# A minibinder against a cyanobacterial nucleotidyltransferase domain

The target is a polymerase beta nucleotidyltransferase domain-containing protein from Cyanobacteriota.

Target sequence: MAKTALDLSPDEWKQYRLPERPITPEIEARWYRAWQLIPELVRRLREDFGAQQIKVFGSAINAAYFSAESDIDLAVWGIPSARYFAAALAVDEFNPEFKVDLIDPTRCHIKLRERINNEGIDV

Starting binder: MTEEDKQFIARAAQELADELRTSTDPEDQNSRAVLESVVEAILAGDLELADRFIKQARSKRLARMMRLFIRLVLK

Predicted complex (target, then binder):
């Protein structure tokens, strides 16, 4: 039943909060592996696709929000429009353990953009 | 969906399709056909048709990415 922020209607976005949960050793280890992967995704986005600013948002920002099914959510600025889908595929296929969502915050709903800006972690 | 959004989606989709043109992988050729059909549907403003083409993609990754992106640019 877990929804991502990207599945929410406009009315649901106002009330969306990531659930906090007990941090088990397995979840903490997975969260750590996600953060070991993130620098490599960032490097590829910057070097191969021209990304100028990147934020991690969503459940990856805090181990207490993370789960066995959590994706890595990246907001990216500066990728040329013609390269955006190629970039999204490249980061999603990088490591089979994690799904990676690439979001263009200049084209998303204002409420999601606000959460990205307020809660996102610059990388 | 604004005209700028249609052009953004169409340009991104067409460029990816063009990158797949010479691939010998049948899944890539399916992806190319889906992308080009989505371009036409998006430029015509027909989001239901675009969604139907996306759902026919053999690549689950492509379908998820495209559906996600189109949802993000809707109001």

Every structure and change in binding described here comes from prediction, not measurement.

## 1. K6I/R64K

Against the starting design, which is the first baseline, K6I/R64K is predicted to be damaging. The binder's Lys6, in helix 1, has no regular partner, whereas Arg64, in helix 4, forms salt bridges with target Asp92 and Asp101. The variant cannot be placed reliably on the target. Lysine may span two carboxylates less well than arginine, but neither substitution is tested alone.

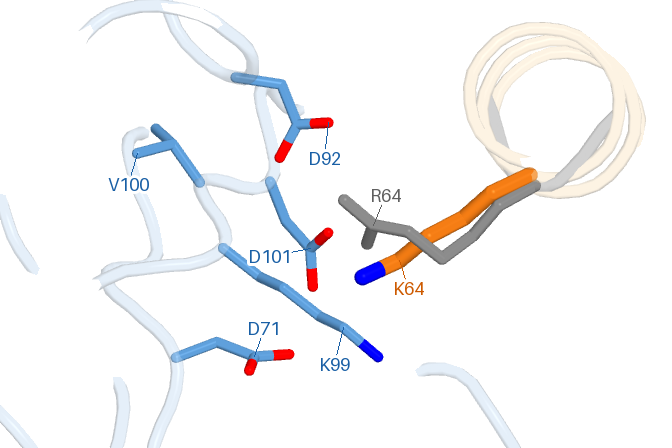
R64K laid onto the baseline pose near target Asp92, Lys99 and Asp101, with the old side chain gray, the new one orange and target residues blue. Throughout, dashed lines are the polar contacts of just the one model drawn; the text goes by what most predictions agree on, which may be fewer bonds.

## 2. L68R

Computed binding goes down with L68R. Leu68, in the binder's helix 4, rests against target Asp101, and the variant has no dependable pose. Arginine might be expected to suit an acidic neighbor, so the contacts leave this result unexplained.

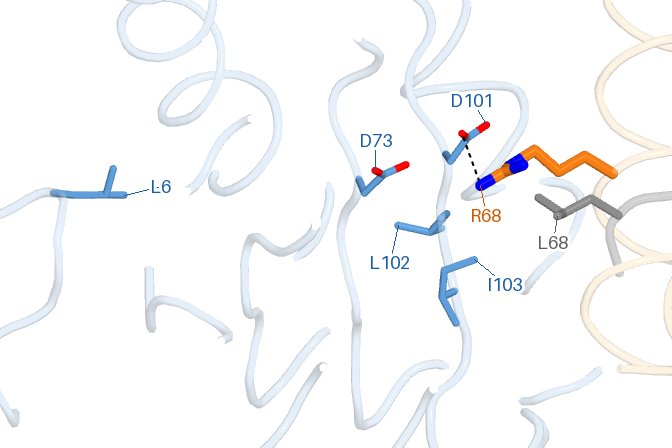
L68R beside target Asp73, Asp101 and Ile103.

## 3. A12F

A12F is computed to be unfavorable. The binder's Ala12, in helix 1, lies against target Phe85, and with phenylalanine there the binding mode becomes uncertain. A site that fits a methyl group may lack room for a ring.

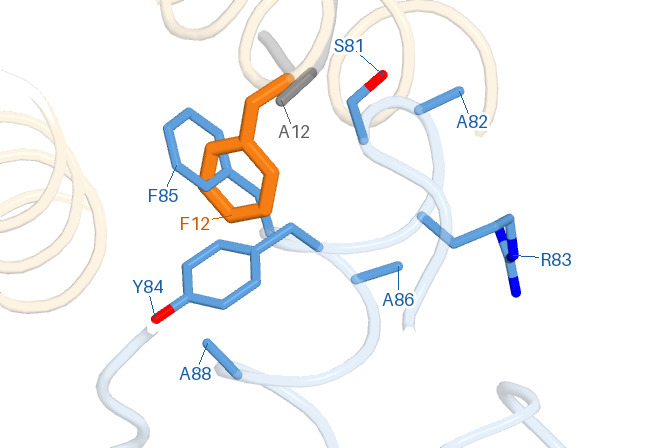
A12F laid onto the baseline pose near target Ser81, Ala82 and Phe85.

## 4. A13R/L72K

The A13R/L72K variant is less likely to bind, by the model. In the baseline, Ala13 of helix 1 touches target Phe85, and Leu72 of helix 4 touches target Ile103. No convincing complex forms after the change. Each substitution puts a charge beside a hydrophobic partner, so either could be responsible.

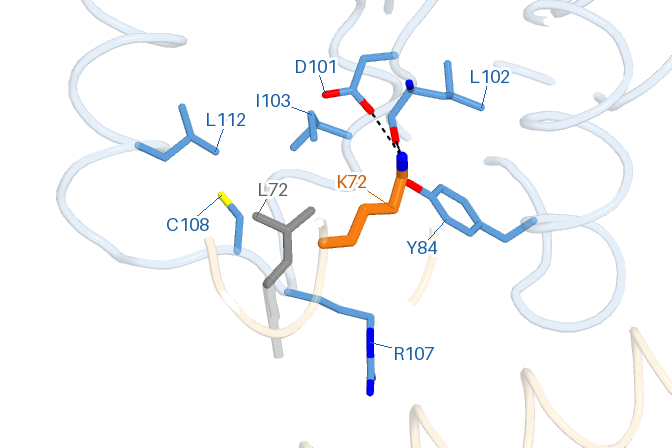
L72K among target Tyr84, Ile103 and Arg107.

## 5. A12S/R64K

A12S/R64K lowers computed binding. The binder gives up the alanine beside target Phe85 and the arginine bridging target Asp92 and Asp101, and its placement becomes unreliable. Sharing R64K with variant 1 casts suspicion on that substitution, although a polar serine against an aromatic ring may carry its own cost.

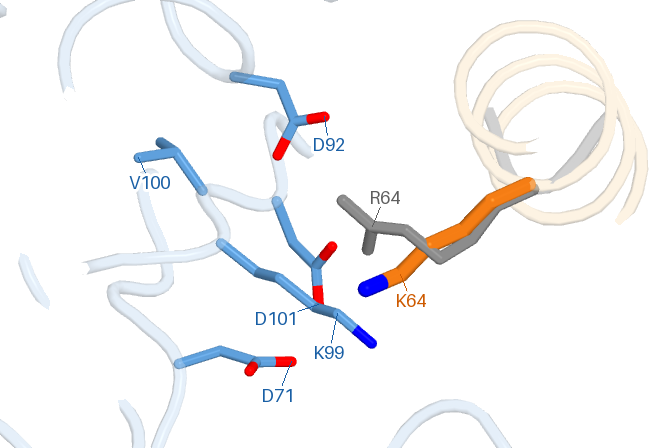
R64K laid onto the baseline pose near target Asp92, Lys99 and Asp101.

## 6. L68A

L68A is predicted to be damaging. Alanine removes most of the binder side chain that meets target Asp101, and the model finds no firm arrangement. The position may need a longer residue to reach the target.

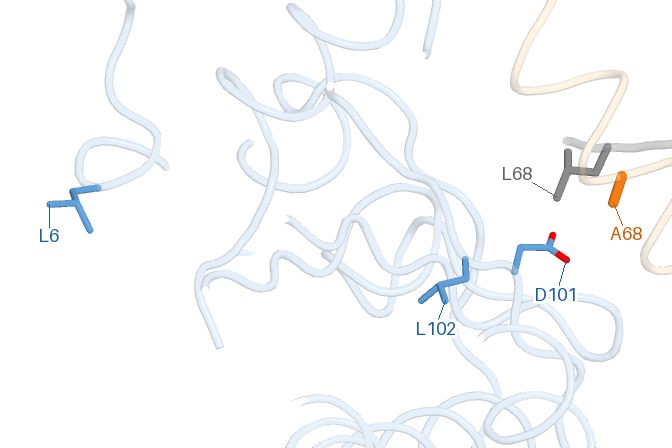
L68A near target Leu6, Asp101 and Leu102.

## 7. A13F

Computed binding goes up with A13F, which becomes the baseline. Like the alanine before it, the binder's Phe13 contacts target Phe85, but the pose shifts. Binder Leu62 now meets that ring, while Ala12 leaves it. Binder Glu4 gains a backbone hydrogen bond with target Arg107, and binder Arg61 trades its packing against target Leu89 and Asp92 for a hydrogen bond to the Leu89 backbone. The larger side chain probably buries Phe85 more fully, reseating the binder as it does so.

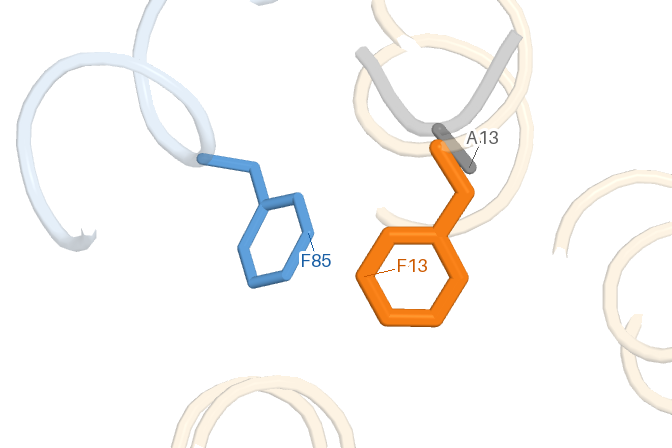
A13F beside target Phe85.

## 8. F8S

F8S is computed to be strongly unfavorable. Phe8, in the binder's helix 1, nestles against target Ser81, Tyr84 and Arg107, and with serine no trustworthy pose remains. A small polar residue presumably cannot cover the surface that the ring occupies.

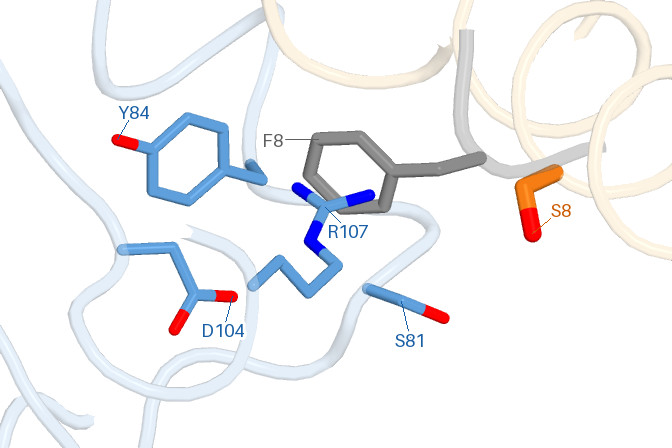
F8S among target Ser81, Tyr84 and Arg107.

## 9. F8H

With F8H, computed binding falls sharply. Histidine keeps a flat ring at the binder position facing target Ser81, Tyr84 and Arg107, yet the complex is poorly defined. Aromatic character alone seems insufficient, perhaps because histidine is smaller and more polar than phenylalanine.

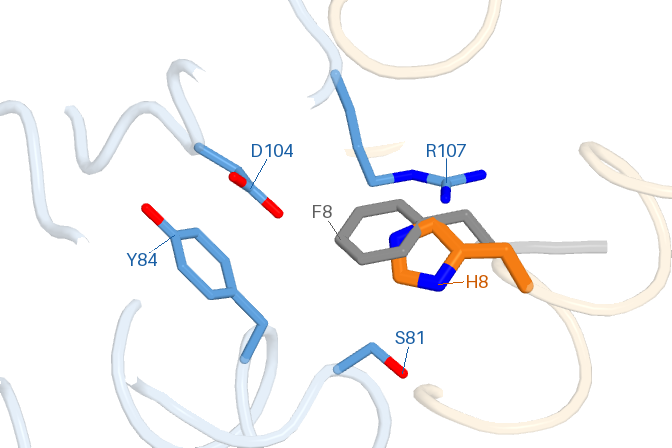
F8H among target Ser81, Tyr84 and Arg107.

## 10. M65I

By the model, M65I makes the design far less likely to bind. Met65 extends from the binder's helix 4 to target Phe85, Ala88, Leu89 and Asp92, while the variant has no settled position. Both residues are hydrophobic, which points to shape: isoleucine branches near the backbone and may not reach where the flexible methionine does.

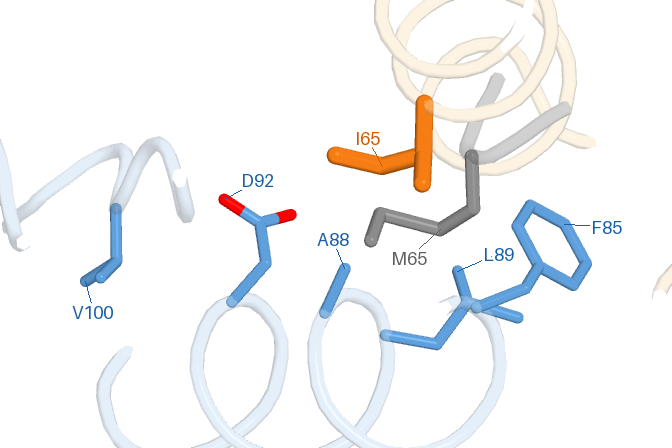
M65I against target Phe85, Ala88, Leu89 and Asp92.

## 11. L68R

On the baseline carrying Phe13, L68R is predicted to be advantageous, and it is kept. The binder's Leu68 now only grazes target Val100 and Asp101. Arg68 forms salt bridges with target Asp92 and Asp101 and lies along target Lys99, whose like charge is apparently outweighed by the two acids.

The same substitution is computed to be unfavorable in variant 2, and the backgrounds differ only by A13F. The shifted pose plausibly brings both acids within reach, so a verdict on a substitution need not hold once the binder moves.

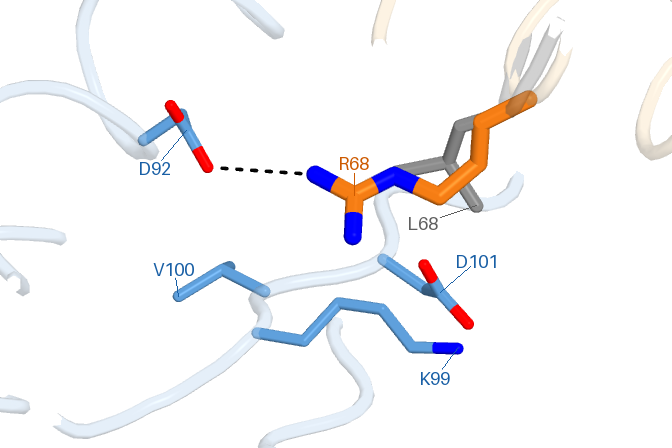
L68R near target Asp92, Lys99 and Asp101.

## 12. F13E

F13E is predicted to be severely damaging. It replaces the binder's ring against target Phe85 with a carboxylate, leaving no credible pose. The likely costs are lost nonpolar packing and the removal of water from a charged group.

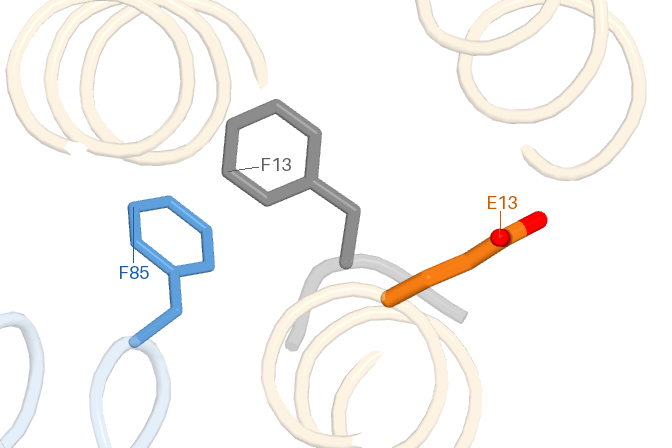
F13E laid onto the baseline pose beside target Phe85.

## 13. R71W

R71W is predicted to be tolerated, with essentially no change, and is not carried forward. Arg71, in the binder's helix 4, sits near the like charge of target Lys99, whereas tryptophan finds no lasting partner. Elsewhere, binder Arg61 gains a salt bridge with target Glu93, and binder Arg68 exchanges target Asp92 for target Asp71. Relieving the possible repulsion appears to bring no net benefit.

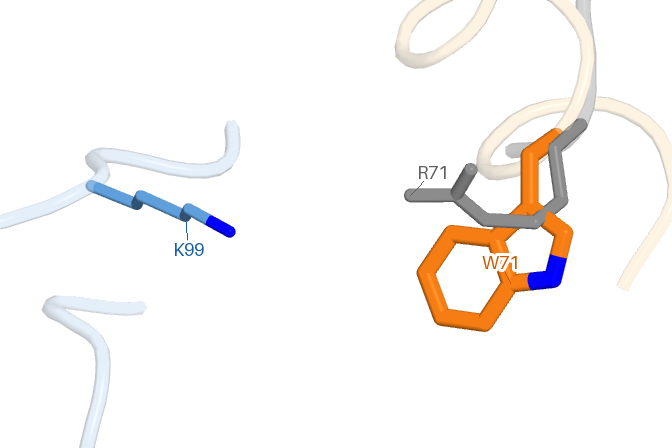
R71W near target Lys99.

## 14. F8I/R71K

Computed binding goes down with F8I/R71K. The binder's Ile8 keeps contact with target Arg107 but loses Ser81 and Tyr84, while Lys71 no longer stays near target Lys99. Binder Arg11, Arg68 and Leu72 also lose their respective contacts with target Ala82, Asp92 and Asp101. Since position 71 tolerates tryptophan and position 8 is sensitive, F8I is the likelier cause, though it is not isolated.

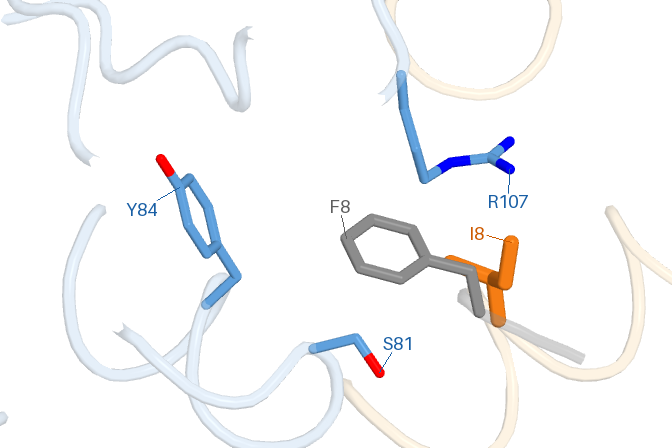
F8I among target Ser81, Tyr84 and Arg107.

## 15. F13L/F69I

The pair F13L/F69I is computed to be highly unfavorable. In the baseline, Phe13 meets target Phe85, and Phe69, in helix 4, meets target Tyr84 and Phe85. With both rings replaced, the binder's placement is unresolved. Smaller aliphatic residues may fit this aromatic patch poorly, but the loss cannot be divided between them.

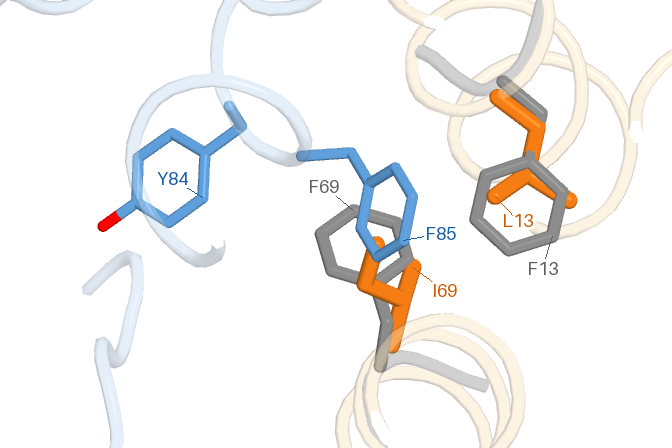
F13L and F69I laid onto the baseline pose beside target Tyr84 and Phe85.

## 16. R11E/E15G

The R11E/E15G variant is more likely to bind, by the model, and becomes the baseline. Both original residues, in the binder's helix 1, touch target Ala82. Glu11 instead meets target Ser81, and Gly15 scarcely reaches Ala82. Binder Leu35, in helix 2, joins the packing around target Phe85, while binder Asp5 loses its salt bridge with target Arg107.

Glycine usually destabilizes a helix, but less bulk near Ala82 may let the binder close around Phe85. That reading is tentative, and neither substitution can be credited alone.

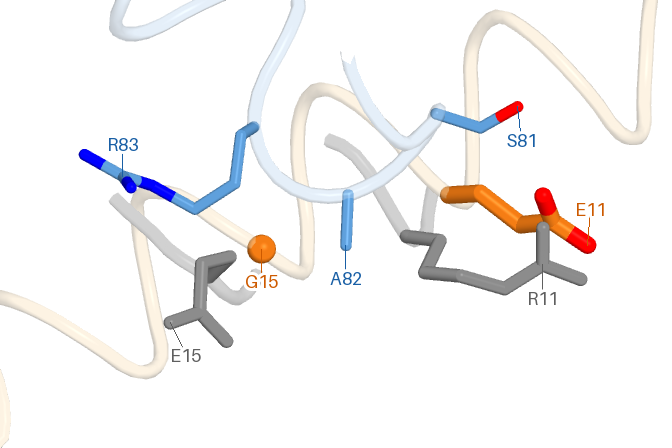
R11E and E15G near target Ser81, Ala82 and Arg83.

## The final design and what the target favors

The best design carries R11E/A13F/E15G/L68R. By the model it is far more likely to bind than the start, and its interface is predicted with confidence.

Final binder: MTEEDKQFIAEAFQGLADELRTSTDPEDQNSRAVLESVVEAILAGDLELADRFIKQARSKRLARMMRRFIRLVLK

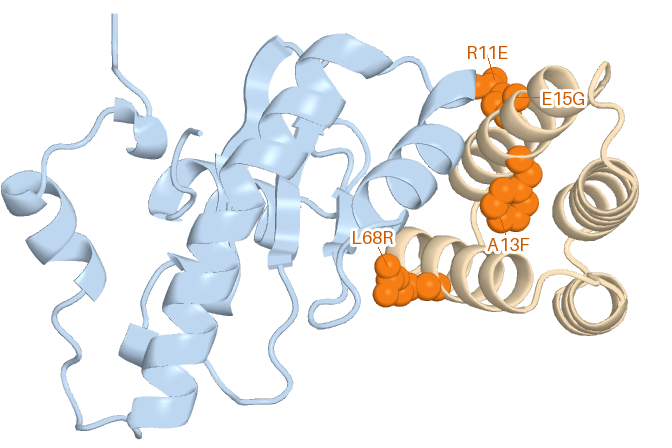
The final complex, with the target pale blue, the binder pale orange and the side chains that differ from the start as orange spheres.

The predictions chiefly favor a hydrophobic enclosure for target Phe85 and its neighbors. Binder Phe13, Met65 and Phe69 build it together with Leu16, Leu35, Leu62 and Met66. Single substitutions support a large nonpolar ring at position 13 and flexible methionine at 65. Nearby, phenylalanine is preferred at binder position 8, against target Ser81, Tyr84 and Arg107. The case for keeping Phe69, and Leu72 against target Ile103, rests on contacts and paired substitutions.

Target Asp92 and Asp101 favor long, positively charged partners, supplied by binder Arg61, Arg64 and Arg68. The predicted benefit of Arg68 appears only with Phe13 present.

The predictions argue against small or polar residues at binder position 8, bulk at 12 in the starting pose, charge at 13 and branched isoleucine at 65. Position 71 is more permissive, and glutamate at 11 with glycine at 15 is favored as a pair.